Changing a minibinder against a nuclear transport factor 2 family protein

The surface this binder covers is built from helices, loops and a little strand, with nonpolar side chains lying among charged and polar ones. It belongs to a nuclear transport factor 2 family protein from Streptomycetaceae, possibly a single domain of it. The binder has 68 residues and meets it mainly through its second helix. All structures and binding effects here come from a model, and experiments might show otherwise.

Target: MTSIGSLADRLAVGEVVARLAAAQDACDWAGLRLLLADRVGLDLSRHLGVPAGEISAEDFVDRARSVAGGFTATHHLTANLVVDLEADADRASCRAHVLAHHHLRDAPDPHDAVCVMHGTWDLLLRRTGTRWLVEELTVARTAPLEGNADLYTRTATGGRL

Starting binder: MRRRRRRMTPEEFDKYKKKYEELAEQLEELEKNGDDGPENSQNRWRLQIAIGLLKELIRRYQRQRRRQ

The predicted pose of the binder on its target:
């Protein structure tokens, strides 16, 4: 049985996932920071091949800004959210499917102008006061990158094309 | 509209392999110095991403060749 309080928490956790996507797409870095605990476990090993680790929220934001800087626009669509509240109601997990489009307006060929990531976000969250904050994020692809995967290598060159 | 998947050319493969080798060398130099400052953490992060993606592109070409 799900209580009214439990339903509100499930909706609030889902809202955090939506806000993670929206903040990145809007380049709202202050808004992104507000969704994060002070320390965040970040695991992109099954997406980008980098080692998992714990970083500051500020470092998380700086990394997100660096990735976004390589593209003219991004669109992260989240769906199929599965939220599990832990027994003490101050911790939750959420899995979402994510379809992320990364666009480059000035690409010479429009077929080379987009890279699409198909995958999942797995989050651990903690309630702090009236808000749910992200403590861990794991990003994994469920298919190879579609389109021009070379768009991501621009991160190492400081986002230059 | 598209009739088939875009195939990597041998020239593109050579470019990616050379870039992979260049970035791997840069990462080795960065790790050898042991500097854990925020600037070097970001540089390590960017290098690791690019190296991982280049490995994936190289492996894709190798699989393409085996199918041929």
């Amino acid at each position: 049985m799900t209580s009214i309080g439990s339903l509100a928490d499930r909706l609030a956790v889902g809202e955090v996932v939506a806000r993670l996507a929206a903040a990145q797409d809007a380049c709202d870095w202050a808004g992104l920071r507000l969704l994060l605990a002070d320390r965040v476990g970040l695991d992109l090993s099954r997406h980008l091949g980098v080692p998992a680790g714990e970083i500051s929220a500020e470092d998380f934001v700086d990394r997100a800004r660096s990735v976004a800087g390589g593209f003219t626009a991004t669109h992260h669509l989240t769906a199929n959210l599965v939220v599990d509240l832990e027994a003490d109601a101050d911790r939750a997990s959420c899995r979402a499917h994510v379809l992320a489009h990364h666009h480059l307006r000035d690409a010479p060929d429009p077929h080379d102008a987009v890279c699409v990531m198909h995958g999942t976000w797995d989050l651990l969250l903690r309630r702090t006061g009236t808000r749910w904050l992200v403590e861990e994020l794991t990003v994994a692809r469920t298919a190879p990158l579609e389109g021009n995967a070379d768009l991501y290598t621009r991160t190492a060159t400081g986002g230059r094309l | 509209m598209r009739r088939r998947r875009r195939r990597m050319t041998p020239e593109e493969f050579d470019k990616y392999k050379k870039k992979y080798e260049e970035l791997a060398e840069q990462l080795e130099e960065l790790e050898k110095n042991g500097d854990d400052g925020p600037e070097n953490s970001q540089n390590r992060w960017r290098l690791q991403i690019a190296i991982g993606l280049l490995k994936e592109l190289i492996r894709r070409y190798q699989r393409q060749r085996r199918r041929q």

Each variant is made from the current lead, initially the starting binder, and compared with it.

1. Binder R2, in the opening loop, rests against target H111. What does R2→N do? Prediction: the change is neutral, and the lead stays. N2 finds no lasting partner, so the histidine contact seems dispensable.

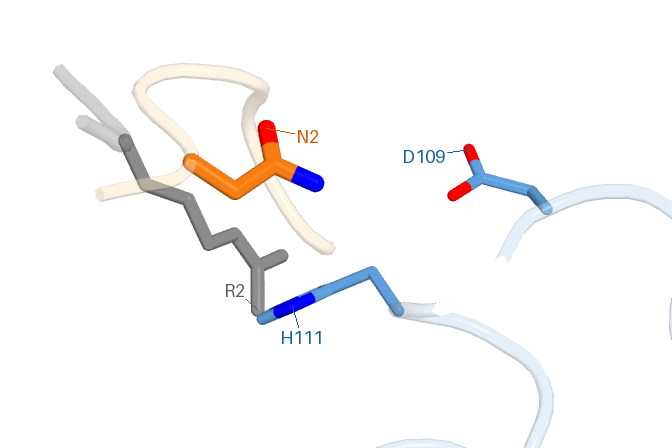
R2→N near target D109 and H111, with the old side chain in gray, the new one in orange and target residues in blue. Each close-up shows one of several predicted models, with close polar atoms joined by dashes; a bond that most other predictions lack is treated as absent in the text.

2. On the second helix, binder Q42 hydrogen-bonds to target D59, and G52 grazes target L48. How do Q42→N and G52→H fare together? Prediction: the modelled interaction gets stronger, and this variant becomes the lead. N42 gives up the hydrogen bond and only brushes target R63, while H52 lies against target L48 and G49. The ring may cover surface that glycine leaves bare, but neither change is tested alone.

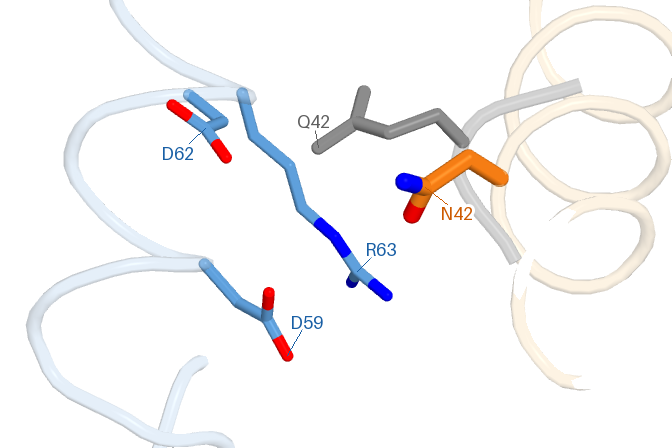
Q42→N with target D59, D62 and R63.

3. Binder R6, in the opening loop, has no stable contact with the target. Does R6→A matter? Prediction: the effect is neutral, and R6 stays. Alanine finds no partner either.

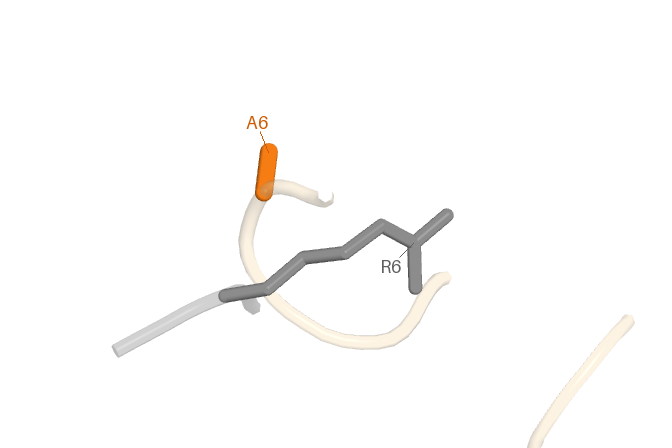
R6→A, with the old binder laid onto the new pose and no target residue near enough to draw.

4. Binder I49, on the second helix, sits against target L48, V50 and A156. What follows from I49→Y? Prediction: the modelled interaction is about as strong as before, so I49 remains. Tyrosine keeps L48 and A156, trades V50 for V67, and hydrogen-bonds to target T155 and the A156 backbone. The new bonds may only repay the cost of taking polar groups out of water.

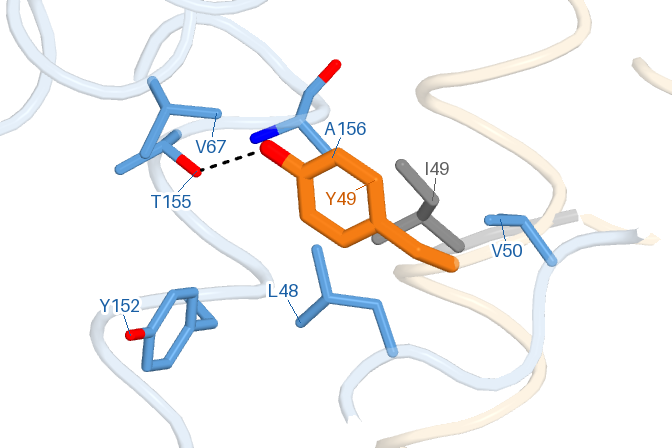
I49→Y among target L48, V50, V67, Y152, T155 and A156.

5. Further along that helix, binder L57 lightly touches target A149, D150 and T153. What about L57→Q? Prediction: the change is beneficial and is carried forward. Q57 merely skims A149, and binder R3 now meets target H111. These contacts explain little, though an amide may suit this partly polar edge better than leucine.

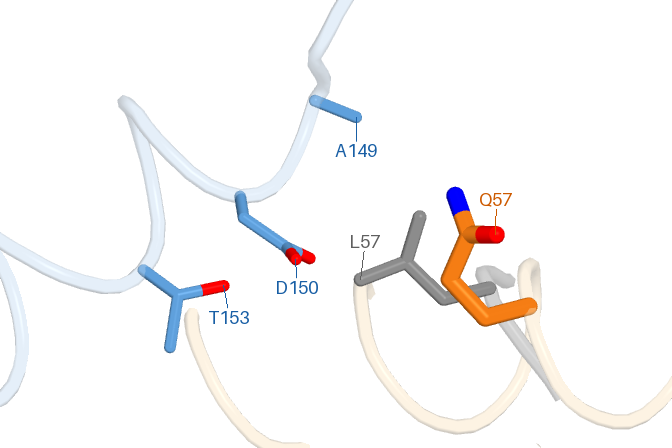
L57→Q beside target A149, D150 and T153.

6. Binder R3, in the opening loop, now leans on target H111. What is the effect of R3→S? Prediction: it is neutral, leaving the lead as it is. Serine loses the contact, again suggesting that H111 offers little.

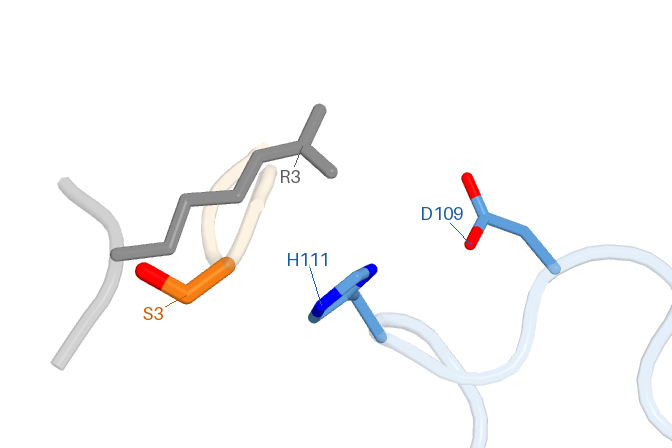
R3→S near target D109 and H111.

7. Binder W45, on the second helix, nestles against target V50, R63 and V67. How does W45→Q turn out? Prediction: the change is deleterious, and W45 stays. The model cannot place this variant reliably, so its contacts are unknown. A smaller, polar side chain probably covers the valines poorly.

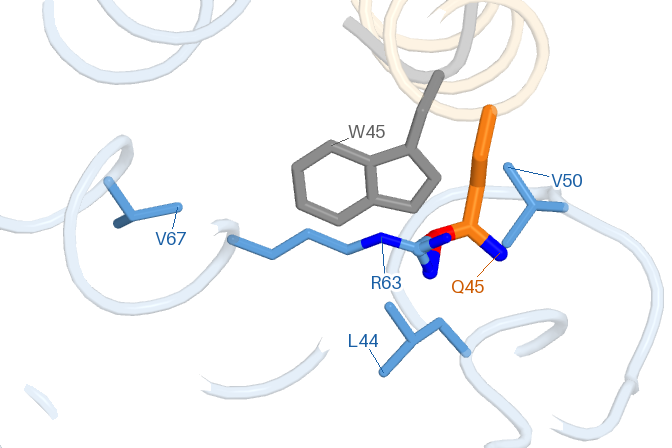
W45→Q with target L44, V50, R63 and V67.

8. With binder W45 still against target V50, R63 and V67, what does W45→F do? Prediction: the effect is positive, giving a new lead. F45 keeps those partners and adds target L44. Elsewhere, binder R46 meets target S66, binder Q48 meets target V50 and binder Q57 hydrogen-bonds to target T153, while binder I49 leaves V50. The smaller, wholly nonpolar ring seems to fit this patch more closely.

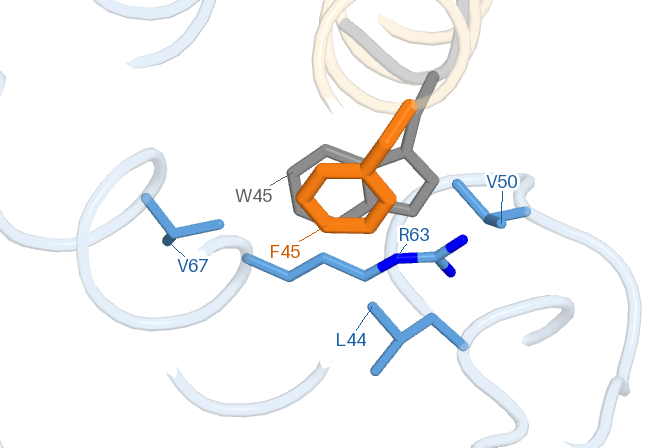
W45→F with target L44, V50, R63 and V67.

9. On the second helix, binder N42 now hydrogen-bonds to target S66, which binder R46 also contacts. What comes of N42→L with R46→N? Prediction: the modelled interaction gets much weaker, and the pair is dropped. No dependable binding position emerges. Both partners of S66 change at once, so the loss cannot be assigned to either.

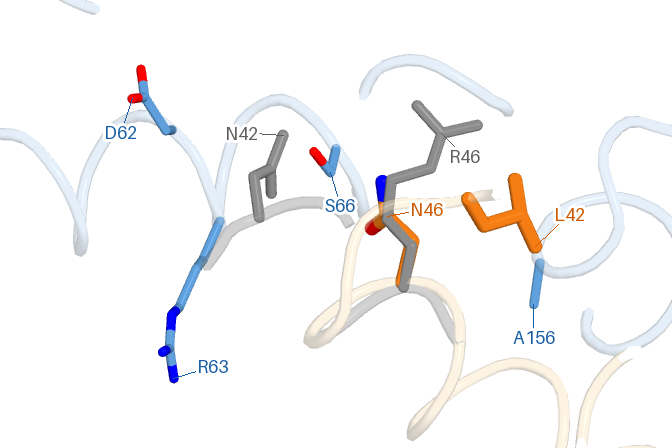
N42→L and R46→N, laid onto the earlier design's pose, with target D62, R63, S66 and A156.

10. Binder R5, in the opening loop, hydrogen-bonds to the backbone of target L145. Binder Y16, on the first helix, hydrogen-bonds to target D150 and touches T153 and L161, while binder N42 bonds to target S66. How do R5→M, Y16→K and N42→L fare together? Prediction: the combination is beneficial, and all three enter the lead. M5 rests on target G147, K16 forms a salt bridge with D150, and L42 lies along target D62 and R63. Binder R46 now hydrogen-bonds to S66, binder Q57 bonds to D150, and binder A50 moves from target A156 and T157 to T153. The charge pairing may help, but no single change can be credited. Evidently L42 is tolerated in this setting, with R46 present.

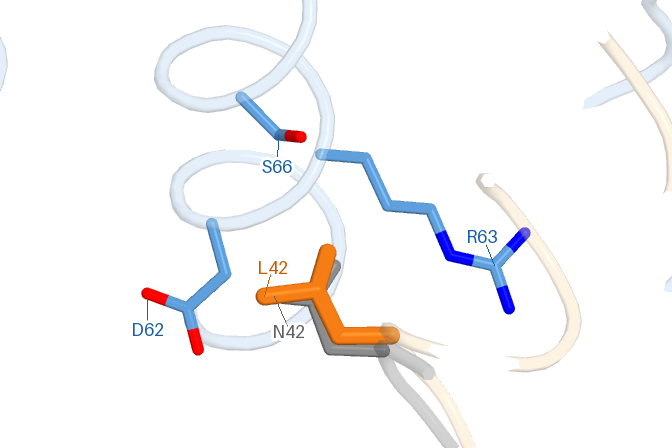
N42→L with target D62, R63 and S66.

11. On the second helix, binder R46 hydrogen-bonds to target S66, and binder E56 forms a salt bridge with target R141. What happens with R46→N and E56→L? Prediction: the effect is negative, and neither is kept. N46 still bonds to S66 and also touches target T155 and A156, whereas L56 hardly reaches R141. The lost salt bridge is a plausible cause, but R46→N also appears in variant 9 and may contribute.

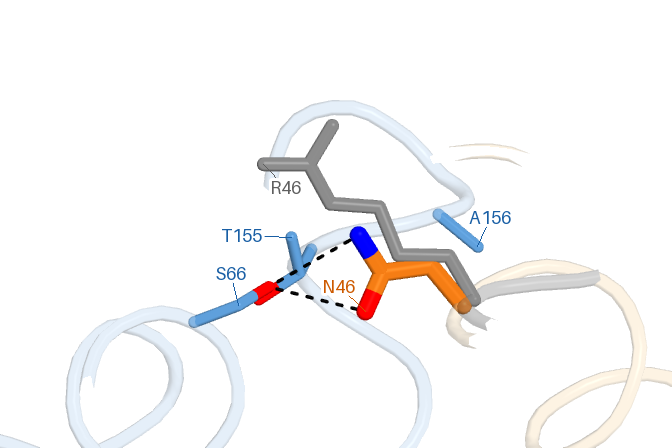
R46→N with target S66, T155 and A156.

12. In the current lead, binder R3 only grazes target H111. What does R3→S do in this setting? Prediction: it is neutral again, and R3 stays. Serine brushes target E146 and G147, apparently swapping one marginal contact for another.

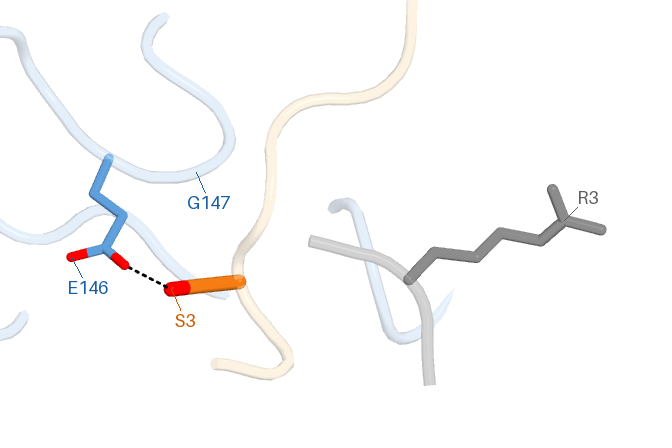
R3→S near target E146 and G147, with the old binder laid onto the new pose.

13. Binder R65, late in the second helix, has no regular target partner. Does R65→Q make a difference? Prediction: the change is neutral and is not adopted. Glutamine likewise stays clear of the target.

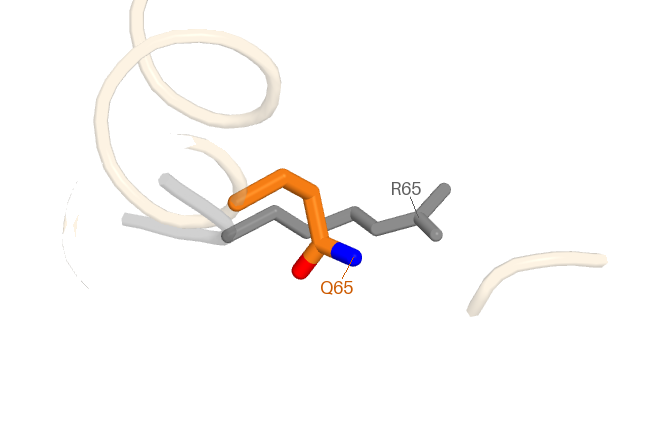
R65→Q, with no target residue close enough to draw.

14. Binder F45 lies against target L44, V50, R63 and V67. What results from F45→R? Prediction: the change is strongly deleterious, so F45 remains. R45 keeps V50 and R63 but loses L44 and V67, and brings its positive charge close to that of R63. The binder shifts: its R46 leaves target S66 for T157, near the like charge of target R160, while its L42 and Q48 lose target R63 and V50, respectively. Repulsion and lost nonpolar contact probably both contribute.

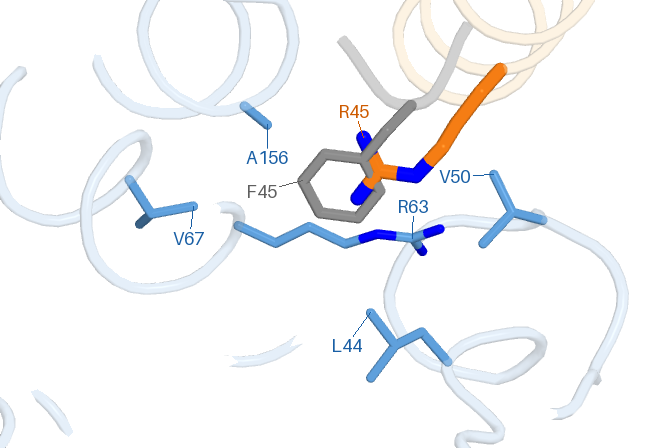
F45→R with target L44, V50, R63, V67 and A156.

15. Binder K19, on the first helix, rests against target T157. How does K19→R fare? Prediction: the effect is neutral, and lysine stays. Arginine keeps the charge but touches T157 only faintly, suggesting that this contact matters little.

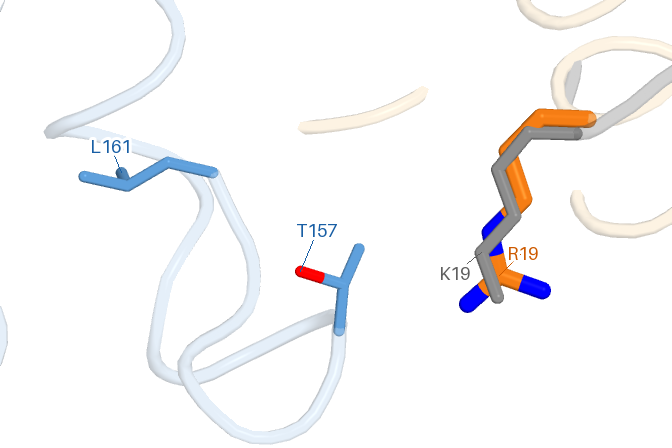
K19→R near target T157 and L161.

16. Binder L53, on the second helix, contacts target L48, Y152 and T153. What does L53→I bring? Prediction: the change is neutral, and L53 is retained. Isoleucine trades L48 for target A149, while binder I49 gains Y152. Either nonpolar shape seems to serve.

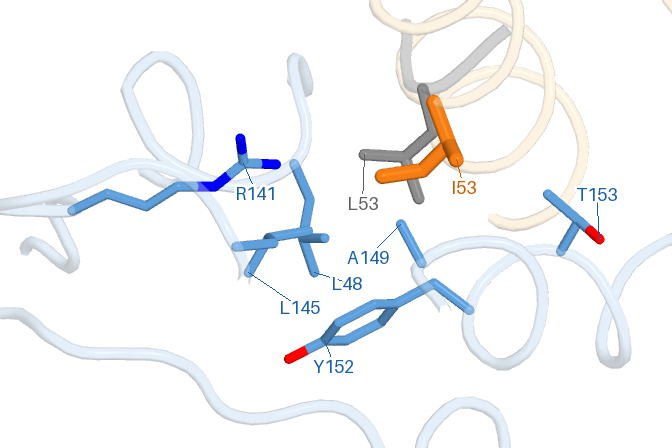
L53→I among target L48, R141, L145, A149, Y152 and T153.

The best design is variant 10, which differs from the start by R5→M, Y16→K, Q42→L, W45→F, G52→H and L57→Q. Its modelled interaction is much stronger than the starting binder's, and its interface is predicted with confidence.

Final binder: MRRRMRRMTPEEFDKKKKKYEELAEQLEELEKNGDDGPENSLNRFRLQIAIHLLKEQIRRYQRQRRRQ

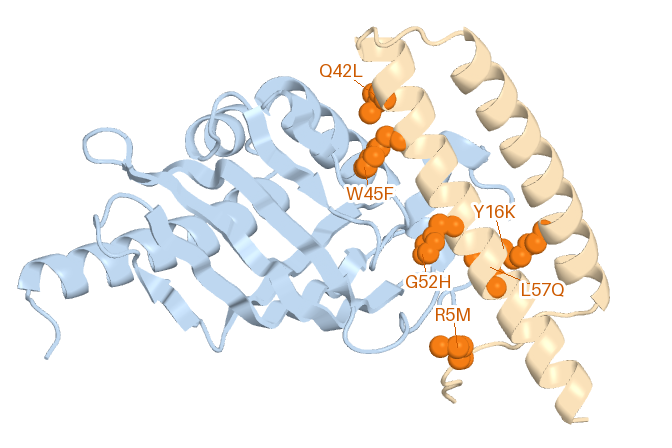
The final complex, with the target in pale blue, the binder in pale orange and side chains that differ from the start as orange spheres.

The predictions favor a binder whose second helix lays nonpolar side chains on this target. Binder position 45 gives the clearest lesson: against target L44, V50, R63 and V67, phenylalanine does better than tryptophan, while glutamine and especially arginine are best avoided. Near target L48 and Y152, binder position 49 accepts isoleucine or tyrosine, and 53 accepts leucine or isoleucine.

Around that core, the predictions favor glutamine over leucine at binder position 57, beside target D150. Binder H52, L42, K16 and M5 belong to beneficial combinations, though their separate worth is unknown. It seems prudent to keep binder R46 by target S66 and an acidic residue at binder position 56 facing target R141, since variants replacing them are predicted to bind more weakly, albeit never with those changes alone. The changes tried at binder positions 2, 3, 6, 19 and 65 have little predicted effect.